# Substitutions in a nanobody designed against a SLAP domain-containing protein

The target was a SLAP domain-containing protein from Bacillaceae.

Target sequence: MQRLVLEEAWDRTISQKDREEIERIFQDVVLNLNMGVTFTTVRIAVNHKDERLVTSIIHNRTEQTLIFENTTLEIWVGDNRLAKHTFTYPTLQVPPKTSVPWTFIFPETIELPTNHATLKLKKEK

Starting nanobody, numbered sequentially rather than by an antibody scheme: QLQLVESGGGLVQAGGSMRLSCAASRNTDRYLMGWHRQAPGKQRELVAKIGNTRTKYADSVKGRFTISRDNTKNTVYLQMNSLKVEDTAVYYCAAQRAMGYEDYWGQGTQVTVSS

Structure prediction before any mutation:
Amino acid sequence: MQRLVLEEAWDRTISQKDREEIERIFQDVVLNLNMGVTFTTVRIAVNHKDERLVTSIIHNRTEQTLIFENTTLEIWVGDNRLAKHTFTYPTLQVPPKTSVPWTFIFPETIELPTNHATLKLKKEK
Amino acid sequence: QLQLVESGGGLVQAGGSMRLSCAASRNTDRYLMGWHRQAPGKQRELVAKIGNTRTKYADSVKGRFTISRDNTKNTVYLQMNSLKVEDTAVYYCAAQRAMGYEDYWGQGTQVTVSS
Repeated sequence: MQRLVLEEAWDRTISQKDREEIERIFQDVVLNLNMGVTFTTVRIAVNHKDERLVTSIIHNRTEQTLIFENTTLEIWVGDNRLAKHTFTYPTLQVPPKTSVPWTFIFPETIELPTNHATLKLKKEK
Repeated sequence: QLQLVESGGGLVQAGGSMRLSCAASRNTDRYLMGWHRQAPGKQRELVAKIGNTRTKYADSVKGRFTISRDNTKNTVYLQMNSLKVEDTAVYYCAAQRAMGYEDYWGQGTQVTVSS
């Protein structure tokens, strides 16, 4: 069964309210996850540096541990790619059949509509 | 801690219908609820699961079986229509929490489909 796991620092620091929200969102989507690596958006915020904080649940349905080493993610709304950024997070590992919440910071100022935006892993051919 | 009690099983003719119920001893809002079945000599297999709003079905039961839940009664149902002999099995209710490793199982209810 796909399991929701919080990274160690997240587990120590997350509020009970945010923990319950993430668990509820995960339970709503887990039954219909596509194969491969997918993302469920929890929230998008803007900080005082005008950066976009995209909090998502990372779903790994592959047989390999997902790591973030020079890993490019794209932000999409419908068929439109709005941004991309390359991330390296040494402490983030997502084992097989595991979902992990994480906040990705996109340093570019982007116009995000009030509509739903999603993350996608950029795949090489 | 969480007790699950299945009911509604029995003998039914092929092509018939049957409804299973699973009563939980306390609130199940934070659990994925589901039905599994085990036929003689086979491994236990998923039949259906239900979360907050979404459902998942085994391919062999899609279009014939419907899982539902009533959170006010802490009860999960499996409506089984167009039953086939190959649906004969012991049906188990399960409650699985995605965060943590708390999984609970009922004792099972026998469903026998005769031709």

Binding was never measured, and every structure and outcome described here was a computational prediction.

## 1. Met99Gly

As long as it carried Met99Gly in CDR3, the binder was predicted to underperform the starting design. Glycine removed a long hydrophobic side chain and may have loosened the loop. Neither design could be placed reliably on the target, so no contact explained the loss, and the starting design remained the current lead.

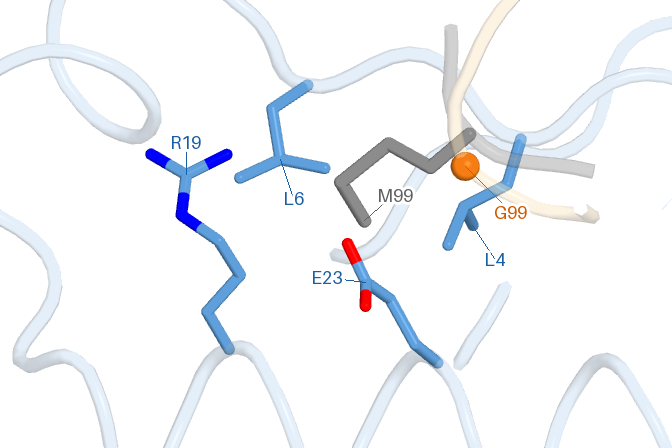
Met99Gly with target Leu4, Leu6, Arg19 and Glu23, showing the old side chain in gray, the new residue in orange and the target's residues in blue. In every panel, a dashed line is a polar contact in that particular model; only those that persist from model to model count as bonds in the text.

## 2. Gly51Tyr

The binder was changed by Gly51Tyr in CDR2, and what followed was an impairment of predicted binding. An aromatic ring may have been hard to accommodate where there had been no side chain, but the binding geometry was uncertain both before and after. Gly51 was retained.

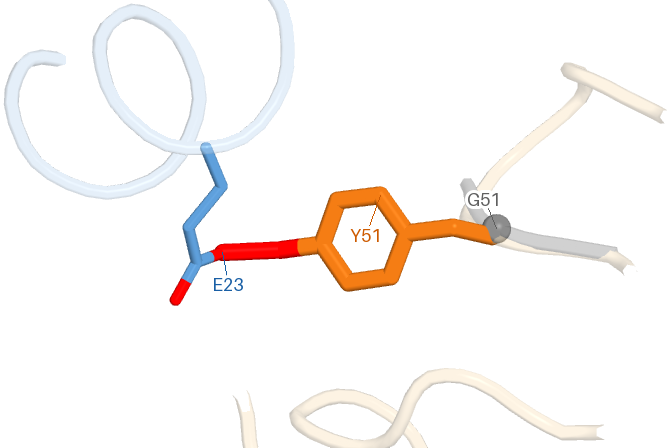
Gly51Tyr with target Glu23, the old binder superposed on the new pose.

## 3. Gln96Ile

Per the model, Gln96Ile probably impaired recognition of the target. The substitution exchanged a polar amide in CDR3 for a branched hydrocarbon. Neither complex was defined well enough to show why this mattered, and the variant was dropped.

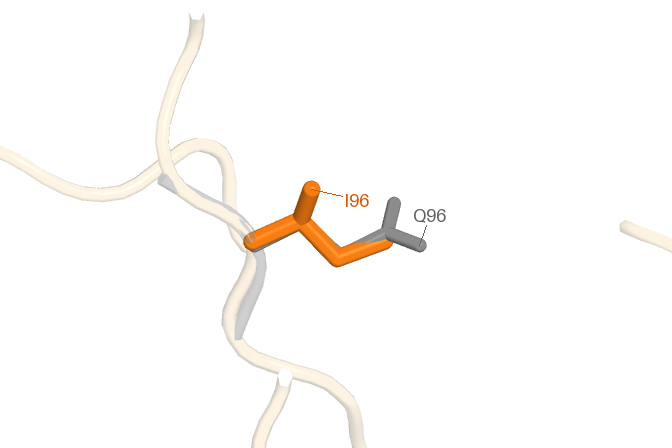
Gln96Ile, the old binder superposed on the new pose, with no target residue near enough to draw.

## 4. Tyr31Thr

With Tyr31Thr in place, modelled binding was weaker than for the current lead. Threonine preserved a hydroxyl group in CDR1 but gave up the aromatic ring. Without a dependable arrangement for either complex, the cause remained open, and Tyr31 stayed.

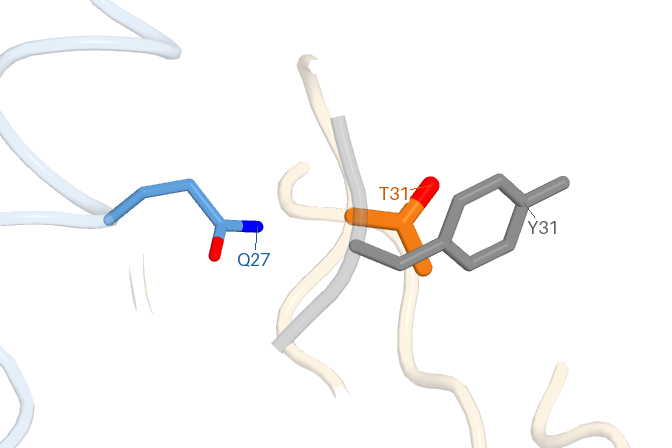
Tyr31Thr with target Gln27.

## 5. Gly100Phe and Asp103Arg

When Gly100Phe and Asp103Arg were made together, predicted recognition deteriorated. The first added bulk to CDR3, and the second reversed a charge in the same loop. The binder still had no settled position, and neither substitution could be blamed individually. Both were discarded.

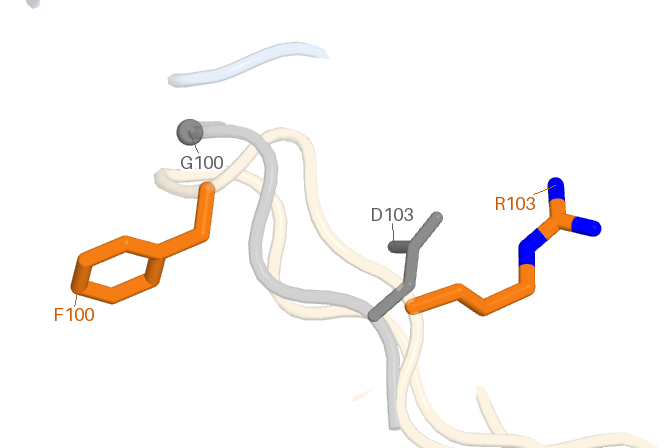
Gly100Phe and Asp103Arg, the old binder superposed on the new pose, with no target residue near enough to draw.

## 6. Arg54Lys

Arg54Lys in CDR2 was, by computation, a probable improvement. Whereas the arginine design could not be placed with confidence, this variant could, with Lys54 grazing target Asp28 and Leu31.

Both side chains were positively charged, so net charge did not account for the gain. Lysine's small amine may have fitted beside this helical part of the target more easily than arginine's broad guanidinium group, although such light contacts offered only a partial explanation. The variant became the current lead.

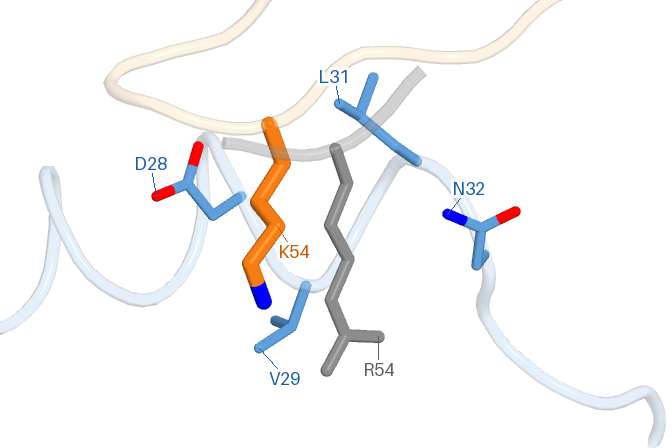
Arg54Lys with target Asp28, Val29, Leu31 and Asn32.

## 7. Lys54His

As long as Lys54His was included, the binder was expected to fall short of the current lead. Lysine had lightly touched target Asp28 and Leu31, whereas histidine left the whole pose uncertain. Taken with the arginine result, this suggested that the position suited a slender, flexible cation better than a broad group or a mostly neutral ring. Lys54 was kept.

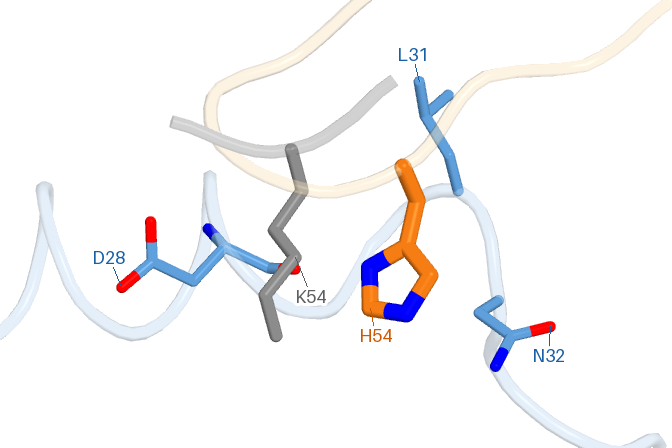
Lys54His with target Asp28, Leu31 and Asn32.

## 8. Gln96Trp

The binder was altered by Gln96Trp, and computed binding suffered. Gln96 had rested against Met1 and Arg3 at the beginning of the target chain, but the tryptophan variant had no reliable binding mode. As isoleucine had also fared poorly, a hydrophobic side chain may have been less suitable here than a flexible polar one. The substitution was not kept.

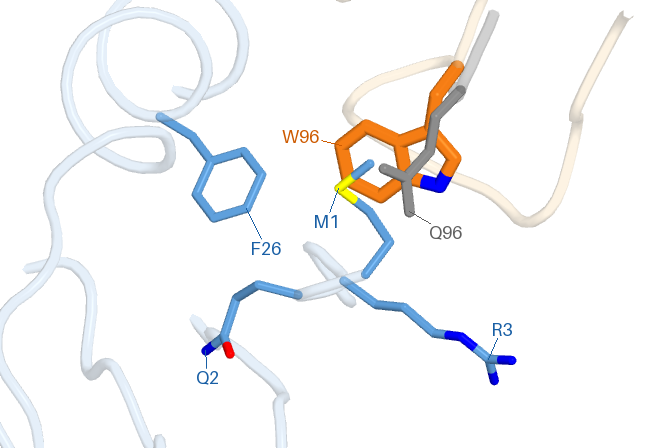
Gln96Trp with target Met1, Gln2, Arg3 and Phe26.

## 9. Asp103Gly

Per the model, Asp103Gly probably impaired recognition, and by a large margin. Asp103 in CDR3 had formed a salt bridge with target Arg3, and with glycine the binder could no longer be positioned securely. Glycine removed the side chain along with its charge and also freed the backbone, so the loss could have reflected a less ordered loop as much as the missing bridge. The current lead kept Asp103.

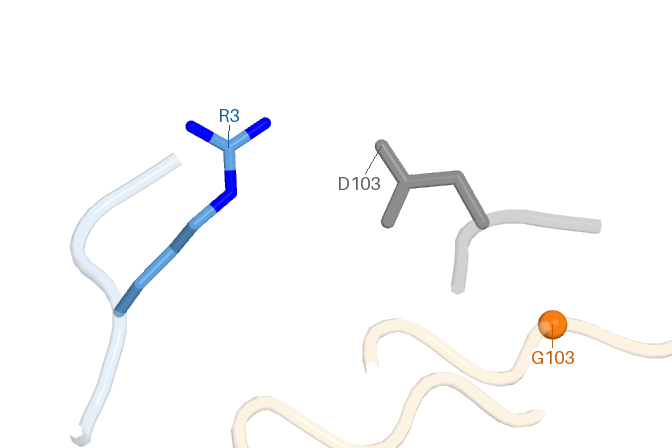
Asp103Gly with target Arg3.

## 10. Leu32Val

With Leu32Val in CDR1, predicted binding was stronger than for the current lead. Leucine had lain against target Gln27 and Val30, while valine kept Gln27 and met Met1 instead of Val30.

CDR3 contacts shifted as well. Binder Ala98 took over from Gln96 in packing against target Arg3, but lost its backbone hydrogen bond with target Leu4. The shorter, β-branched valine may have let the loops settle more favorably, and it was carried forward.

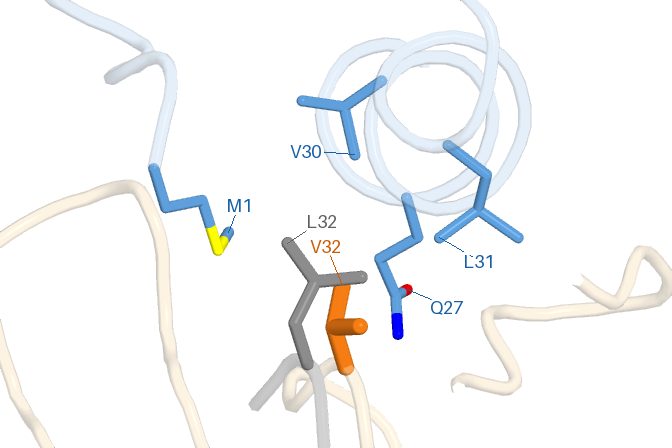
Leu32Val with target Met1, Gln27, Val30 and Leu31.

## 11. Tyr31Arg

Once Tyr31Arg was made, modelled recognition deteriorated sharply. Tyr31 had hydrogen-bonded through its backbone to target Gln27, and the arginine variant yielded no trustworthy pose. Since arginine offered the same backbone groups, the effect was probably indirect. The losses with both threonine and arginine suggested that the aromatic ring helped hold CDR1 in shape, and tyrosine was retained.

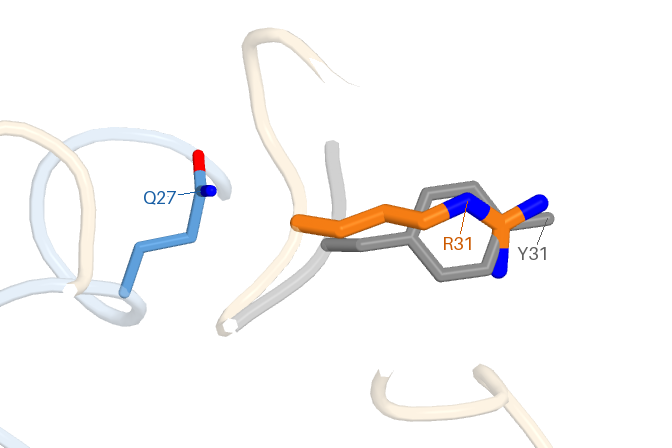
Tyr31Arg with target Gln27, the variant superposed on the earlier design's pose.

## 12. Asp103Glu

Asp103Glu emerged from the model as a probable improvement. The salt bridge from aspartate to target Arg3 disappeared, and glutamate only brushed target Met1. Elsewhere, binder Asn52 gained packing against target Gln27, and binder Tyr101 against target Met1.

The bridge was therefore dispensable, and its loss alone was unlikely to explain the glycine result. An acidic side chain may have supported CDR3 in a way glycine could not, with glutamate's extra length permitting a closer fit elsewhere. This variant became the current lead.

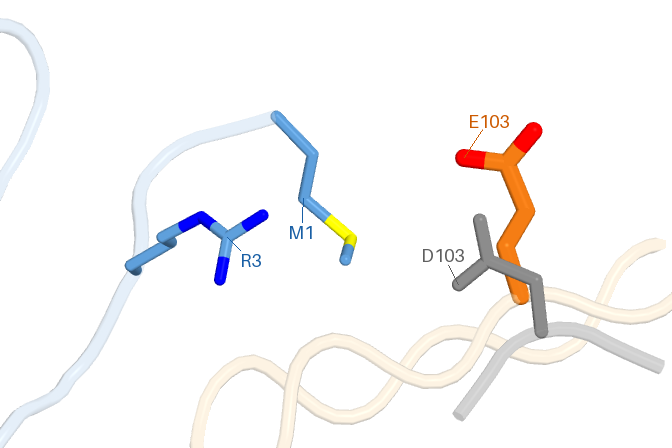
Asp103Glu with target Met1 and Arg3.

## 13. Val32Met

As long as it included Val32Met, the binder was predicted to trail the current lead. Methionine kept valine's contact with target Gln27 and also reached Val30, while binder Asn52 lost its packing against Gln27. Leucine and methionine had both reached Val30 and both fared worse than valine, suggesting that a longer side chain here cost more in overall fit than it gained locally. Val32 stayed.

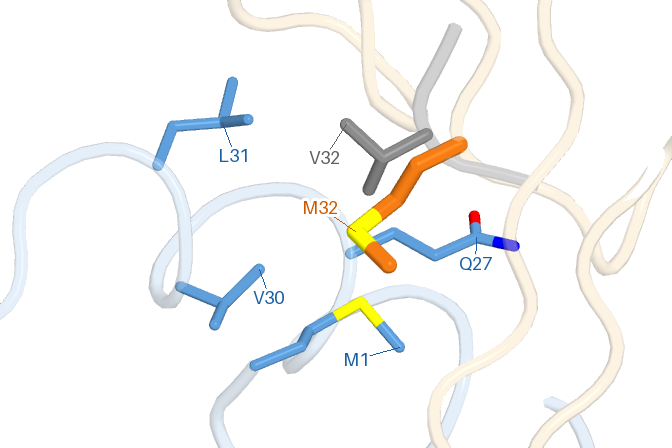
Val32Met with target Met1, Gln27, Val30 and Leu31.

## 14. Gln96Glu

The binder was changed by Gln96Glu, and the predicted consequence was weaker binding. Glutamate lay against target Met1 just as glutamine had, but binder Asn52 again lost its packing against target Gln27. Adding a charge at nearly constant size may have shifted the binder at the expense of CDR2, although the local contact did not explain how. The current lead was unchanged.

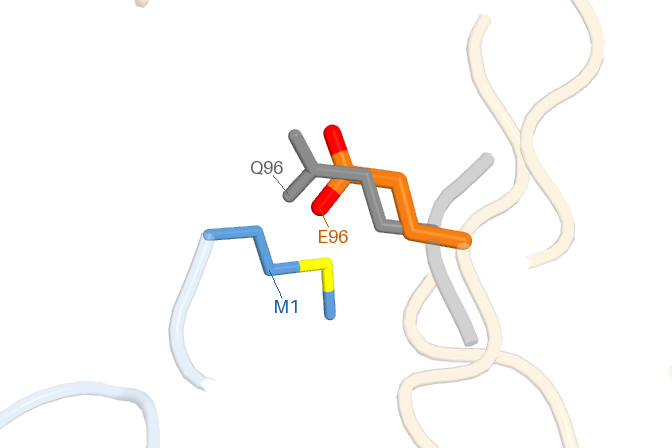
Gln96Glu with target Met1.

## 15. Gly51Tyr on the current lead

Per the model, Gly51Tyr probably impaired recognition severely in this background. Gly51 had skimmed target Gln27, Asp28 and Leu31, and with tyrosine the complex lost its defined arrangement. Glycine's closeness to the helix suggested that there was little room for a ring, consistent with the same substitution's earlier result. Glycine was again retained.

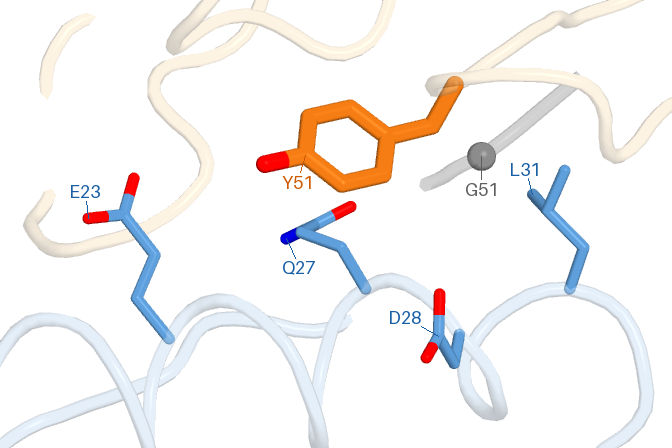
Gly51Tyr with target Glu23, Gln27, Asp28 and Leu31.

## 16. Asn52Tyr and Gln96Glu

With Asn52Tyr in CDR2 and Gln96Glu in CDR3, computed binding was stronger than for the current lead. Tyr52 preserved asparagine's packing against target Arg24 and Gln27 and its backbone hydrogen bond to Asp28. Glu96 remained against target Met1, and binder Arg30 gained a salt bridge with target Glu23.

Gln96Glu alone had been unfavorable in the same background, which pointed to Asn52Tyr as the source of the gain, at least alongside Glu96. The ring may have offered a broader surface to the long side chains of target Arg24 and Gln27. Asn52Tyr was not tested alone, and both substitutions were kept.

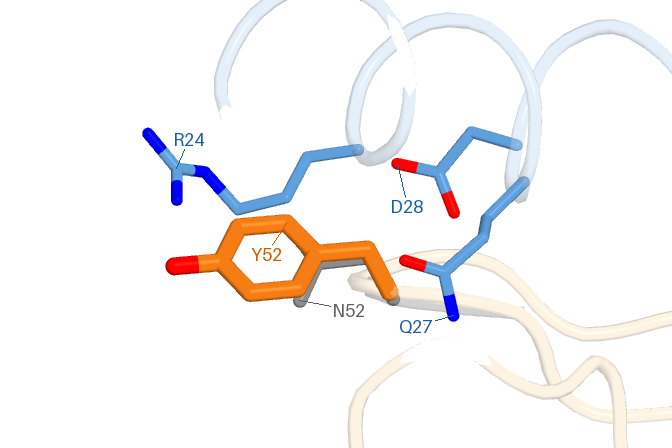
Asn52Tyr with target Arg24, Gln27 and Asp28.

## The resulting design and the target's preferences

Variant 16 was the best design overall, combining Leu32Val, Asn52Tyr, Arg54Lys, Gln96Glu and Asp103Glu. It was predicted to bind far better than the starting nanobody, through a confidently modelled interface.

Final sequence: QLQLVESGGGLVQAGGSMRLSCAASRNTDRYVMGWHRQAPGKQRELVAKIGYTKTKYADSVKGRFTISRDNTKNTVYLQMNSLKVEDTAVYYCAAERAMGYEEYWGQGTQVTVSS

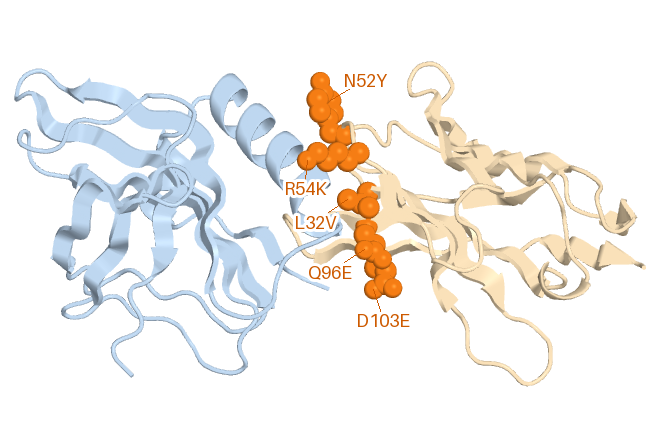
The whole final complex, with the target in pale blue, the binder in pale orange and the side chains that differ from the start as orange spheres.

The predictions favored a binder that engaged both the target's helical face and the beginning of its chain. On the helix, positive side chains met acidic ones: binder Arg30 formed salt bridges with target Glu20 and Glu23, and binder Arg97 with Glu23. The backbones of binder Asp29 and Tyr31 hydrogen-bonded to target Gln27, and those of Tyr52, Thr53 and Lys54 to target Asp28. Binder Lys49 and Lys56 lay against target Leu31.

In CDR3, Ala98 nestled against target Arg3, Leu4 and Phe26, its backbone hydrogen bond with Leu4 present once more. Binder Met99 covered target Leu4, Leu6 and Glu23, while binder Tyr101 met target Met1 and Arg3. Many of these binder positions were never varied, so their roles rested on the modelled structure alone.

Among the positions tested, the predictions favored tyrosine at 31 and 52, a compact valine at 32, glycine at 51, lysine at 54, methionine over glycine at 99, and an acidic residue, preferably glutamate, at 103. Position 96 suited a flexible polar side chain, with glutamate accepted only alongside Tyr52. They disfavored longer side chains at 32 and hydrophobic ones at 96, and weighed most heavily against arginine at 31, a bulky ring at 51 and glycine at 103.